# Side-chain changes in a nanobody against a Triticeae RNase H domain

The target is an RNase H type-1 domain-containing protein from Triticeae.

Target sequence: GSAAAVCRDDAGNYLGSSSLVIEGQTDPATLEAIACREALALAEDLLLHDFIISSDCKQVVEDINRGNQGRYGSVITEIRLRLLNFDCNFIFEGRATNGEAHSLAKHSLSLGLGRHTWLLSSHDPNCIPLHMDY

Starting nanobody, numbered sequentially along the chain: QVQLVESGGGSVQAGGSLRLSCAASGVTSSIEAMGWFRQAPGKQREFVAAINWRTGRTYYADSVKGRFTITRDNAKNTMYLQMDSLKPEDTAVYYCNALTRVSHYDYTMYWGQGTQVTVSS

Structure prediction before any mutation:
Amino acid sequence: GSAAAVCRDDAGNYLGSSSLVIEGQTDPATLEAIACREALALAEDLLLHDFIISSDCKQVVEDINRGNQGRYGSVITEIRLRLLNFDCNFIFEGRATNGEAHSLAKHSLSLGLGRHTWLLSSHDPNCIPLHMDY
Amino acid sequence: QVQLVESGGGSVQAGGSLRLSCAASGVTSSIEAMGWFRQAPGKQREFVAAINWRTGRTYYADSVKGRFTITRDNAKNTMYLQMDSLKPEDTAVYYCNALTRVSHYDYTMYWGQGTQVTVSS
């Protein structure tokens, strides 16, 4: 499976994106938790400190905010601890807002295993970026 | 590699206090953050509190805010959890956790053995 994050500033300007292609991982909730972790790594690459991460998986957002477990608990635990480096809020937003990250994740399956990062440029003209407000 | 050892657990009456300690040893310079988690019988492990190792910034689960205080002593590589106004629902095994950073894409977590806290009514 794959997980992706896309970052834009508050004016809508694209700042960067990242995707991670993982062999064998297909659970949607786990992939969305991993996408949130990719967003934190992307924020570090972009030297961001204050930002918002939006996800279209309400359960993942709730688990991150509460610090609660789940089958993906190792990922949530890592995110919770890494959040202390930032001033970051996690919010739930619907599929229309997060379409770019899903499009990037889908496209990334064709790019091969591992992480793919794009800074200050579009990775593919057919991808529609999603907001990661800062 | 990091080793974590919890201490300070025990039994206390409701309304009482306990102080947990977690001593870190090994490659402790890689520690980015430390935290406390707990697991009651038949329940999943849940987050309690965390502290950034460099800045001291803290975060608490809603269920413990105002009652628990997490602190650190960087010189001793030791994290503490002061637990005040304890309730029976705080009864659990408390686990220390450390997040270590290899890179911003590669983190490793270490866990302690756990220490039992029992709060009787």

All structures and binding effects described here are computed, not measured.

## 1. Mutant E32D

The starting nanobody is the first template. Its E32, in CDR1, only grazes target N85 and is shortened to aspartate.

Predicted affinity rises. D32 hydrogen-bonds to target N85, probably because the shorter side chain holds the same carboxylate in a better place. Binder L99 also reaches target E78, while binder M109 leaves target S74. This mutant becomes the template.

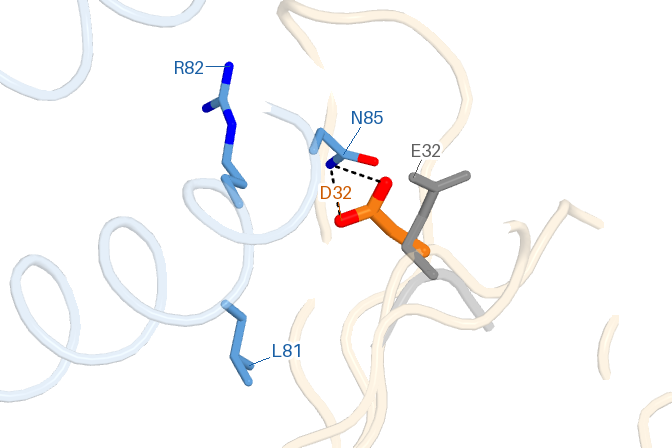
E32D near target L81, R82 and N85, with the old side chain gray, the new one orange and target residues blue. Here and below, any dashes link polar atoms that lie close in one sampled model; the text counts only contacts that most of the models share.

## 2. Mutant L99W

Binder L99, in CDR3, rests against E78, L81 and R82 on a target helix. The change puts tryptophan in its place.

The calculation strongly disfavors it and finds no reliable binding arrangement. There are no new contacts to read, but the indole is plausibly too bulky for the space leucine fills. The template keeps L99.

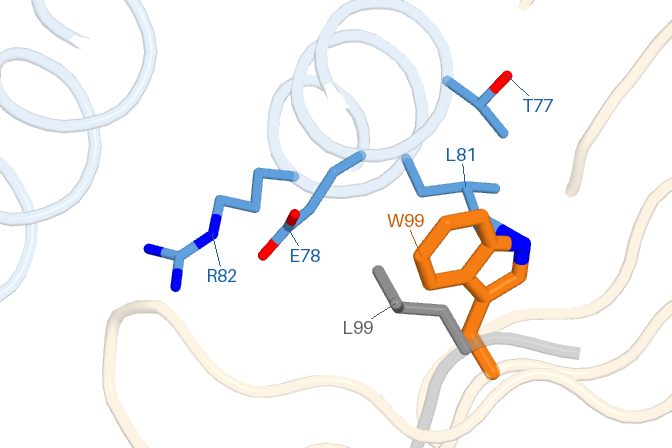
L99W with target T77, E78, L81 and R82.

## 3. Mutant N52D

In CDR2, N52 lies against target L84 and hydrogen-bonds to target N85. Aspartate has nearly the same shape but is charged.

This mutant comes out far behind in the prediction, with no trustworthy model of the complex. Aspartate lacks the amide's ability to donate a hydrogen bond, and burying its charge beside a leucine may be costly. N52 stays.

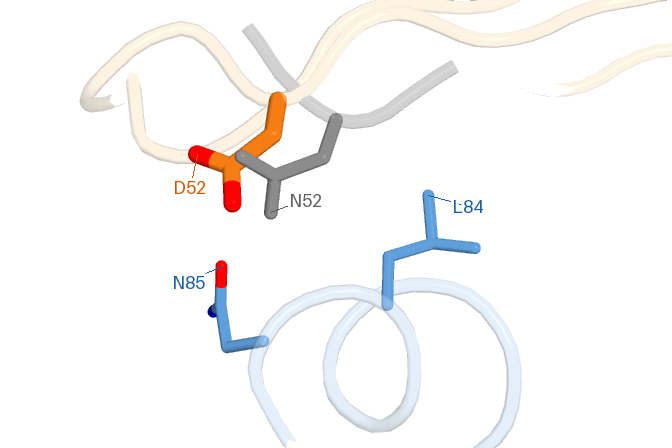
N52D beside target L84 and N85.

## 4. Mutant Y105H, M109Q

Both changes are in CDR3. Y105 contacts target A41, D45 and R115, with a hydrogen bond to D45. M109 lies on target T77 and E78.

The modelled interaction gets stronger. H105 nestles against target A41, E44 and D45, hydrogen-bonding to the A41 backbone and to E44, D45 and R82. Q109 hydrogen-bonds to the side chain and backbone of target S74 and still touches T77. Binder R101 gives up its salt bridge to target E44.

Both new side chains seem suited to their polar surroundings, but the gain cannot be assigned to either alone. Both are carried into the template.

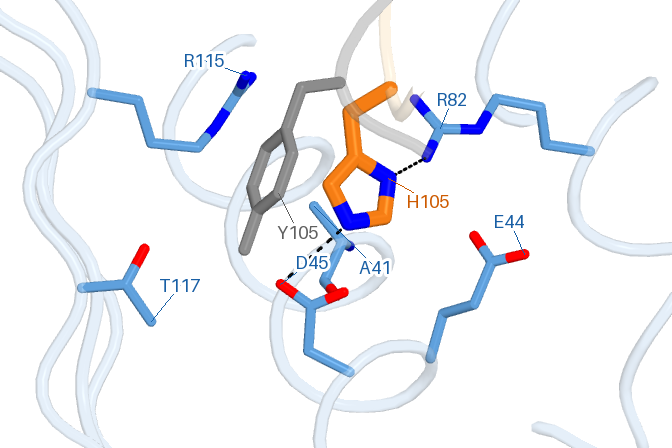
Y105H among target A41, E44, D45, R82 and R115.

## 5. Mutant I51E

I51, in CDR2, makes only marginal contact with target L84. Here it becomes glutamate.

Predicted affinity falls. E51 is just as peripheral, but binder D32 loses its hydrogen bond to target N85, which binder R54 now engages, and binder R57 and L99 lose some packing. Isoleucine here commonly faces a nanobody's core, so a charge may disturb the loops indirectly. The template is unchanged.

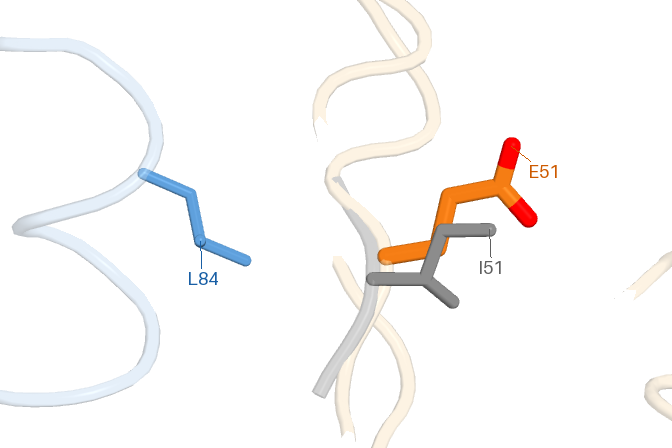
I51E and target L84.

## 6. Mutant D32Q, L99A

Binder D32, hydrogen-bonded to target N85, becomes a longer, neutral glutamine. Binder L99, in contact with target E78, L81 and R82, is cut back to alanine.

The pair is computed to be very unfavorable, and no convincing complex emerges. Alanine would leave much of leucine's space empty, a likely cost, though the glutamine may share the blame. Neither change is kept.

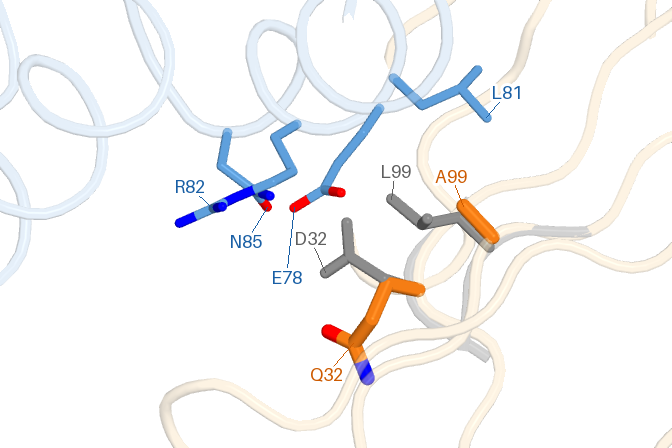
L99A and D32Q, drawn on the template's pose, with target E78, L81, R82 and N85.

## 7. Mutant L99F

Phenylalanine now replaces binder L99 against target E78, L81 and R82.

The modelled interaction gets much weaker. F99 touches the same residues, but binder Y107 leaves target E78, binder R45 leaves target Q69, and binder Q109 loses a hydrogen bond to target S74. Binder R101 regains its salt bridge to target E44. Taken with the tryptophan result, this suggests that a ring here crowds the interface. Leucine is retained.

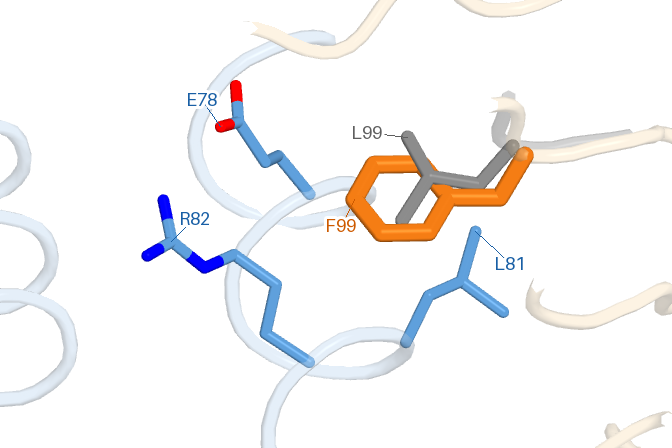
L99F against target E78, L81 and R82.

## 8. Mutant Y59S, H105I

Y59, in CDR2, hydrogen-bonds to the backbone of target N65 and leans on target R80. Binder H105 bonds to target A41, E44, D45 and R82. They become serine and isoleucine, respectively.

Predicted affinity stays about level. S59 hydrogen-bonds to target R80, and I105 trades the histidine's bonds for contact with target R115. Binder R101 pairs with target E44 and binder F47 reaches target R80, which may compensate. The histidine's network therefore appears replaceable, at least in this combination. The template stands.

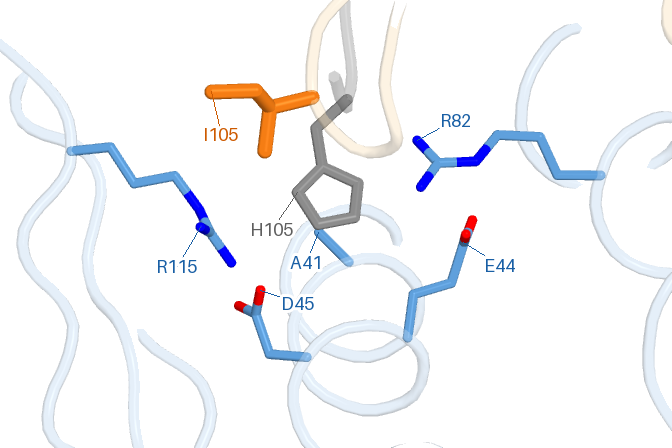
H105I with target A41, E44, D45, R82 and R115.

## 9. Mutant I51R, Y107S

Binder I51, which brushes target L84, becomes arginine. Y107, in CDR3, lies across target E78 and R82 and becomes serine.

The prediction puts this mutant far behind. R51 remains peripheral, and S107 hydrogen-bonds to target E78 but no longer covers R82. Binder R101 bridges to target E44 while coming close to the like-charged R82, and binder H105 loses part of its network. Removing the ring is a plausible cause, although a charge at 51 is also suspect. Both changes are dropped.

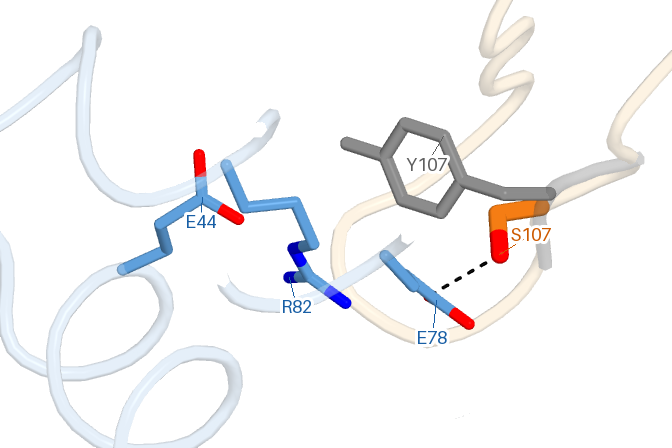
Y107S near target E44, E78 and R82.

## 10. Mutant N97Y

N97, at the base of CDR3, only just reaches target T77 and L81. Tyrosine is considerably larger.

The change is disfavored by the calculation. Y97 does settle onto target T77 and L81, but binder Q109 loses its contact with T77 and a hydrogen bond to target S74, and binder R45 leaves target Q69. The ring may make its contacts by displacing its neighbors. The template keeps N97.

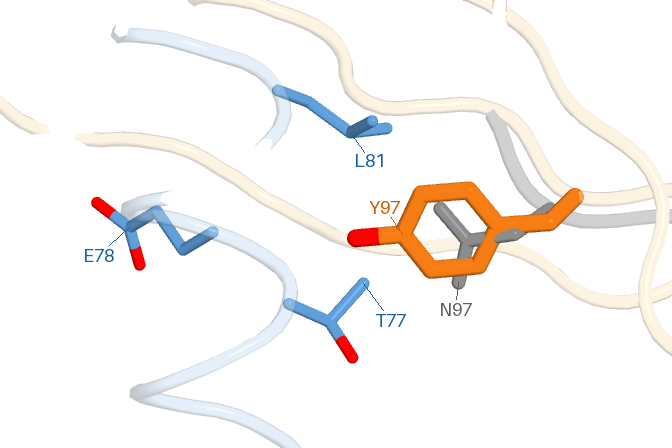
N97Y with target T77, E78 and L81.

## 11. Mutant M34F, Y59N

M34, in CDR1, scarcely meets target L81 and becomes phenylalanine. Binder Y59, which contacts target N65 and R80, becomes asparagine.

The modelled interaction is essentially unchanged. F34 stays at the margin, while N59 hydrogen-bonds to target R80. New packing by binder F47 and A50 may offset contacts lost by binder D32, R57 and Q109. The template carries on as before.

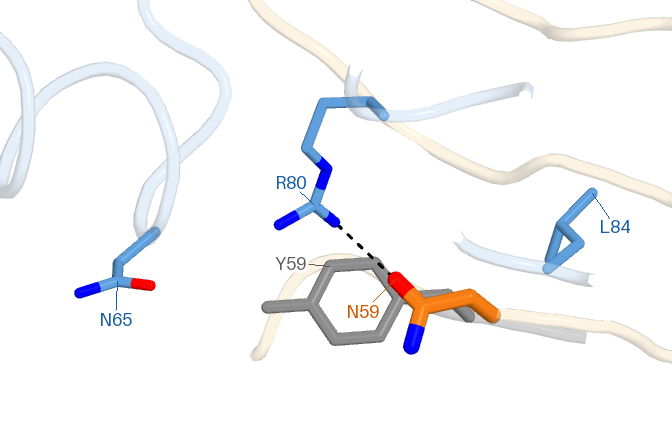
Y59N near target N65, R80 and L84.

## 12. Mutant D32Y, Q109L

Tyrosine replaces binder D32, the partner of target N85. Leucine replaces binder Q109, which hydrogen-bonds to target S74 and touches T77.

Together they lower predicted affinity. Y32 keeps a bond to target N85 and adds contact with R82, while L109 lies on target S74 and T77 without hydrogen bonds. Binder R57 loses its hold on target L84 and F86. Either the bulk at 32 or the lost polarity at 109 could be responsible, and neither change is adopted.

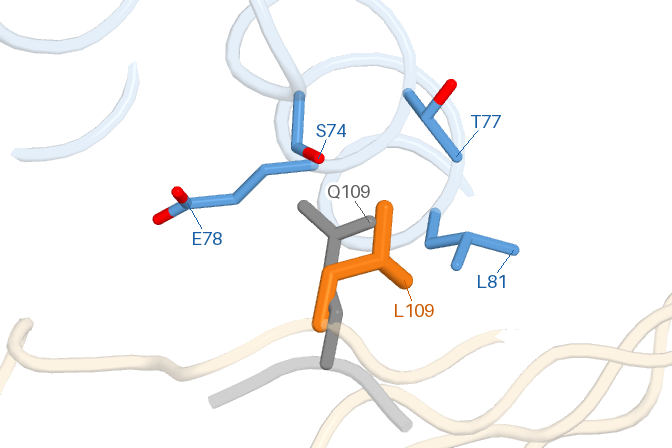
Q109L with target S74, T77, E78 and L81.

## 13. Mutant H105Y, Y107V

Binder H105, bonded to target A41, E44, D45 and R82, reverts to tyrosine. Binder Y107, lying on target E78 and R82, becomes valine.

This combination is strongly disfavored by the calculation, which yields no dependable pose. Earlier templates accommodated Y105, so suspicion falls on the valine, which is probably too short to cover the ring's partners. The changes are not separated, however. The template remains as it is.

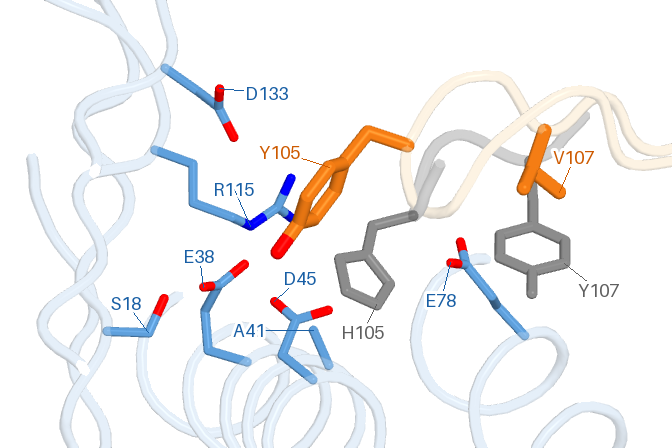
H105Y and Y107V, drawn on the template's pose, with target residues including A41, D45, E78 and R115.

## 14. Mutant R57I, Y107R

R57, in CDR2, rests on target L84 and hydrogen-bonds to the backbone of target F86. It becomes isoleucine, while binder Y107, over target E78 and R82, becomes arginine.

Predicted affinity falls sharply. I57 hardly reaches target L84 and cannot make the backbone bond. R107 keeps the tyrosine's partners and forms a salt bridge with target E44, but it also places positive charge beside target R82. Repulsion there and the lost bond at 57 could both contribute. Neither change goes forward.

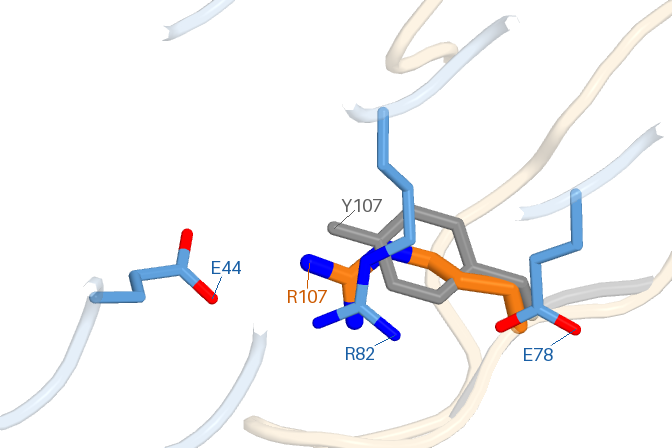
Y107R among target E44, E78 and R82.

## 15. Mutant Y107F

This change removes only the hydroxyl from binder Y107, whose ring covers target E78 and R82.

The mutant comes out about even in the prediction. F107 keeps both partners. Nearby, binder H105 loses its bond to target R82 and binder R101 pairs with target E44. Beside the serine, valine and arginine mutants, this suggests that the ring matters and the hydroxyl is optional. The template retains tyrosine.

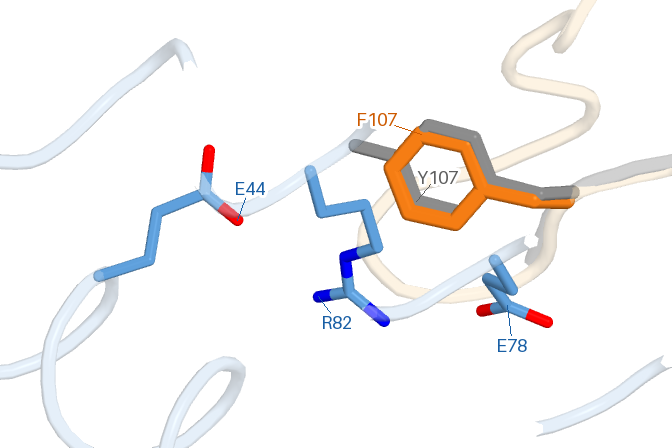
Y107F with target E44, E78 and R82.

## 16. Mutant A33G, Y59F

A33, in CDR1, touches target L81 and becomes glycine. Binder Y59, bonded to the target N65 backbone and resting on R80, becomes phenylalanine.

The calculation shows no real preference. G33 largely loses contact with target L81, and F59 stays on target R80 without the hydrogen bond. Neither the methyl nor the hydroxyl seems to contribute much. The template is left alone.

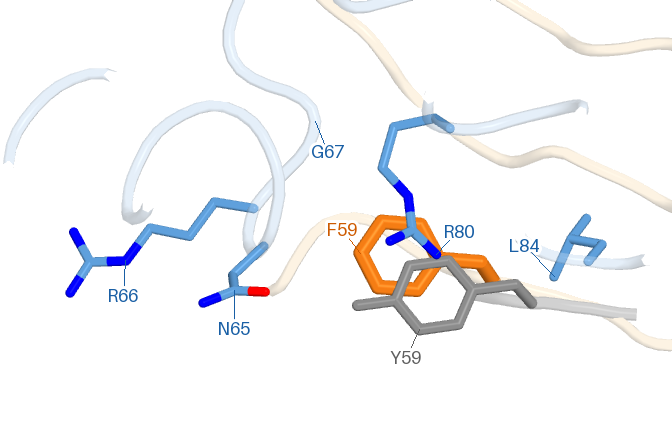
Y59F near target N65, R66, G67, R80 and L84.

## 17. Mutant R54Y, Y59W

R54, in CDR2, only skims target N85 and becomes tyrosine. Binder Y59, next to target N65 and R80, grows to tryptophan.

Predicted affinity hardly moves. Y54 has no consistent target partner, and W59 spreads over target R66 and R80. Position 59 appears roomy enough for small and large side chains alike. The template is not replaced.

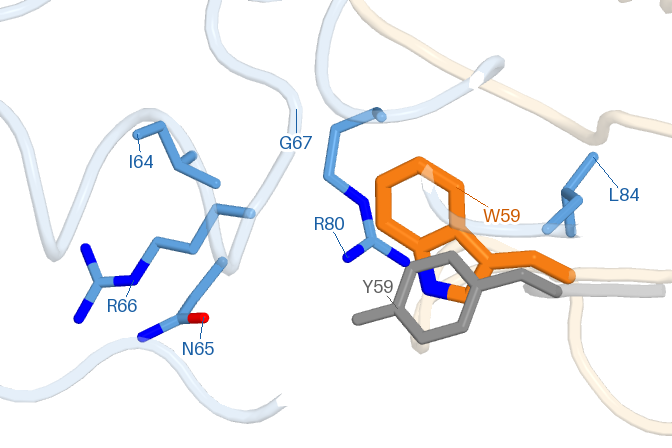
Y59W with target N65, R66, R80 and L84.

## What this target wants from a binder

The best design carries E32D, Y105H and M109Q. It comes out far ahead of the starting nanobody in the prediction, although its modelled interface is only moderately certain.

Final sequence: QVQLVESGGGSVQAGGSLRLSCAASGVTSSIDAMGWFRQAPGKQREFVAAINWRTGRTYYADSVKGRFTITRDNAKNTMYLQMDSLKPEDTAVYYCNALTRVSHHDYTQYWGQGTQVTVSS

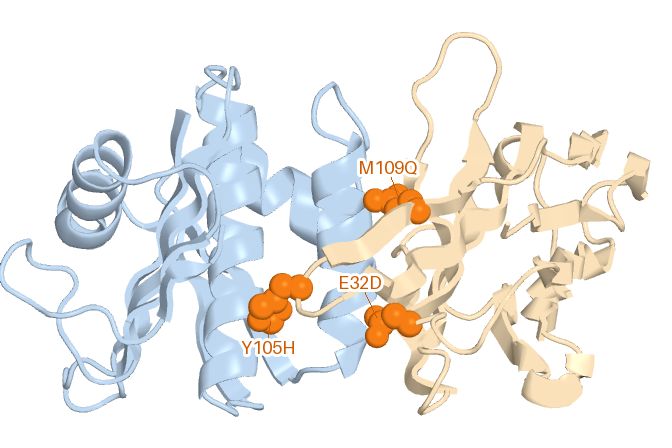
The final complex, with the target pale blue, the binder pale orange and side chains that differ from the start as orange spheres.

The interface centers on the target helix from S74 to N85. The predictions favor leucine at binder 99, against target L81, and an aromatic ring at binder 107, across target E78 and R82, though the evidence for needing that ring comes from paired changes. Near target L84 and N85, they favor a short aspartate at binder 32 and a neutral asparagine at 52. Binder R57 adds a backbone hydrogen bond here, but its value is not isolated.

Histidine at binder 105, facing target E44 and D45, and glutamine at 109, facing target S74, are favored as a pair, although the histidine appears replaceable. Binder 59 accepts varied side chains, and 33, 34 and 54 also look tolerant in the combinations tried.

The calculations argue against aromatic bulk at binder 97 or 99, negative charge at 52, and a charged residue at 51. More tentatively, they disfavor shrinking 99 or 107, or placing positive charge beside target R82. An added contact is not enough to raise predicted affinity, since it often comes at the expense of contacts nearby.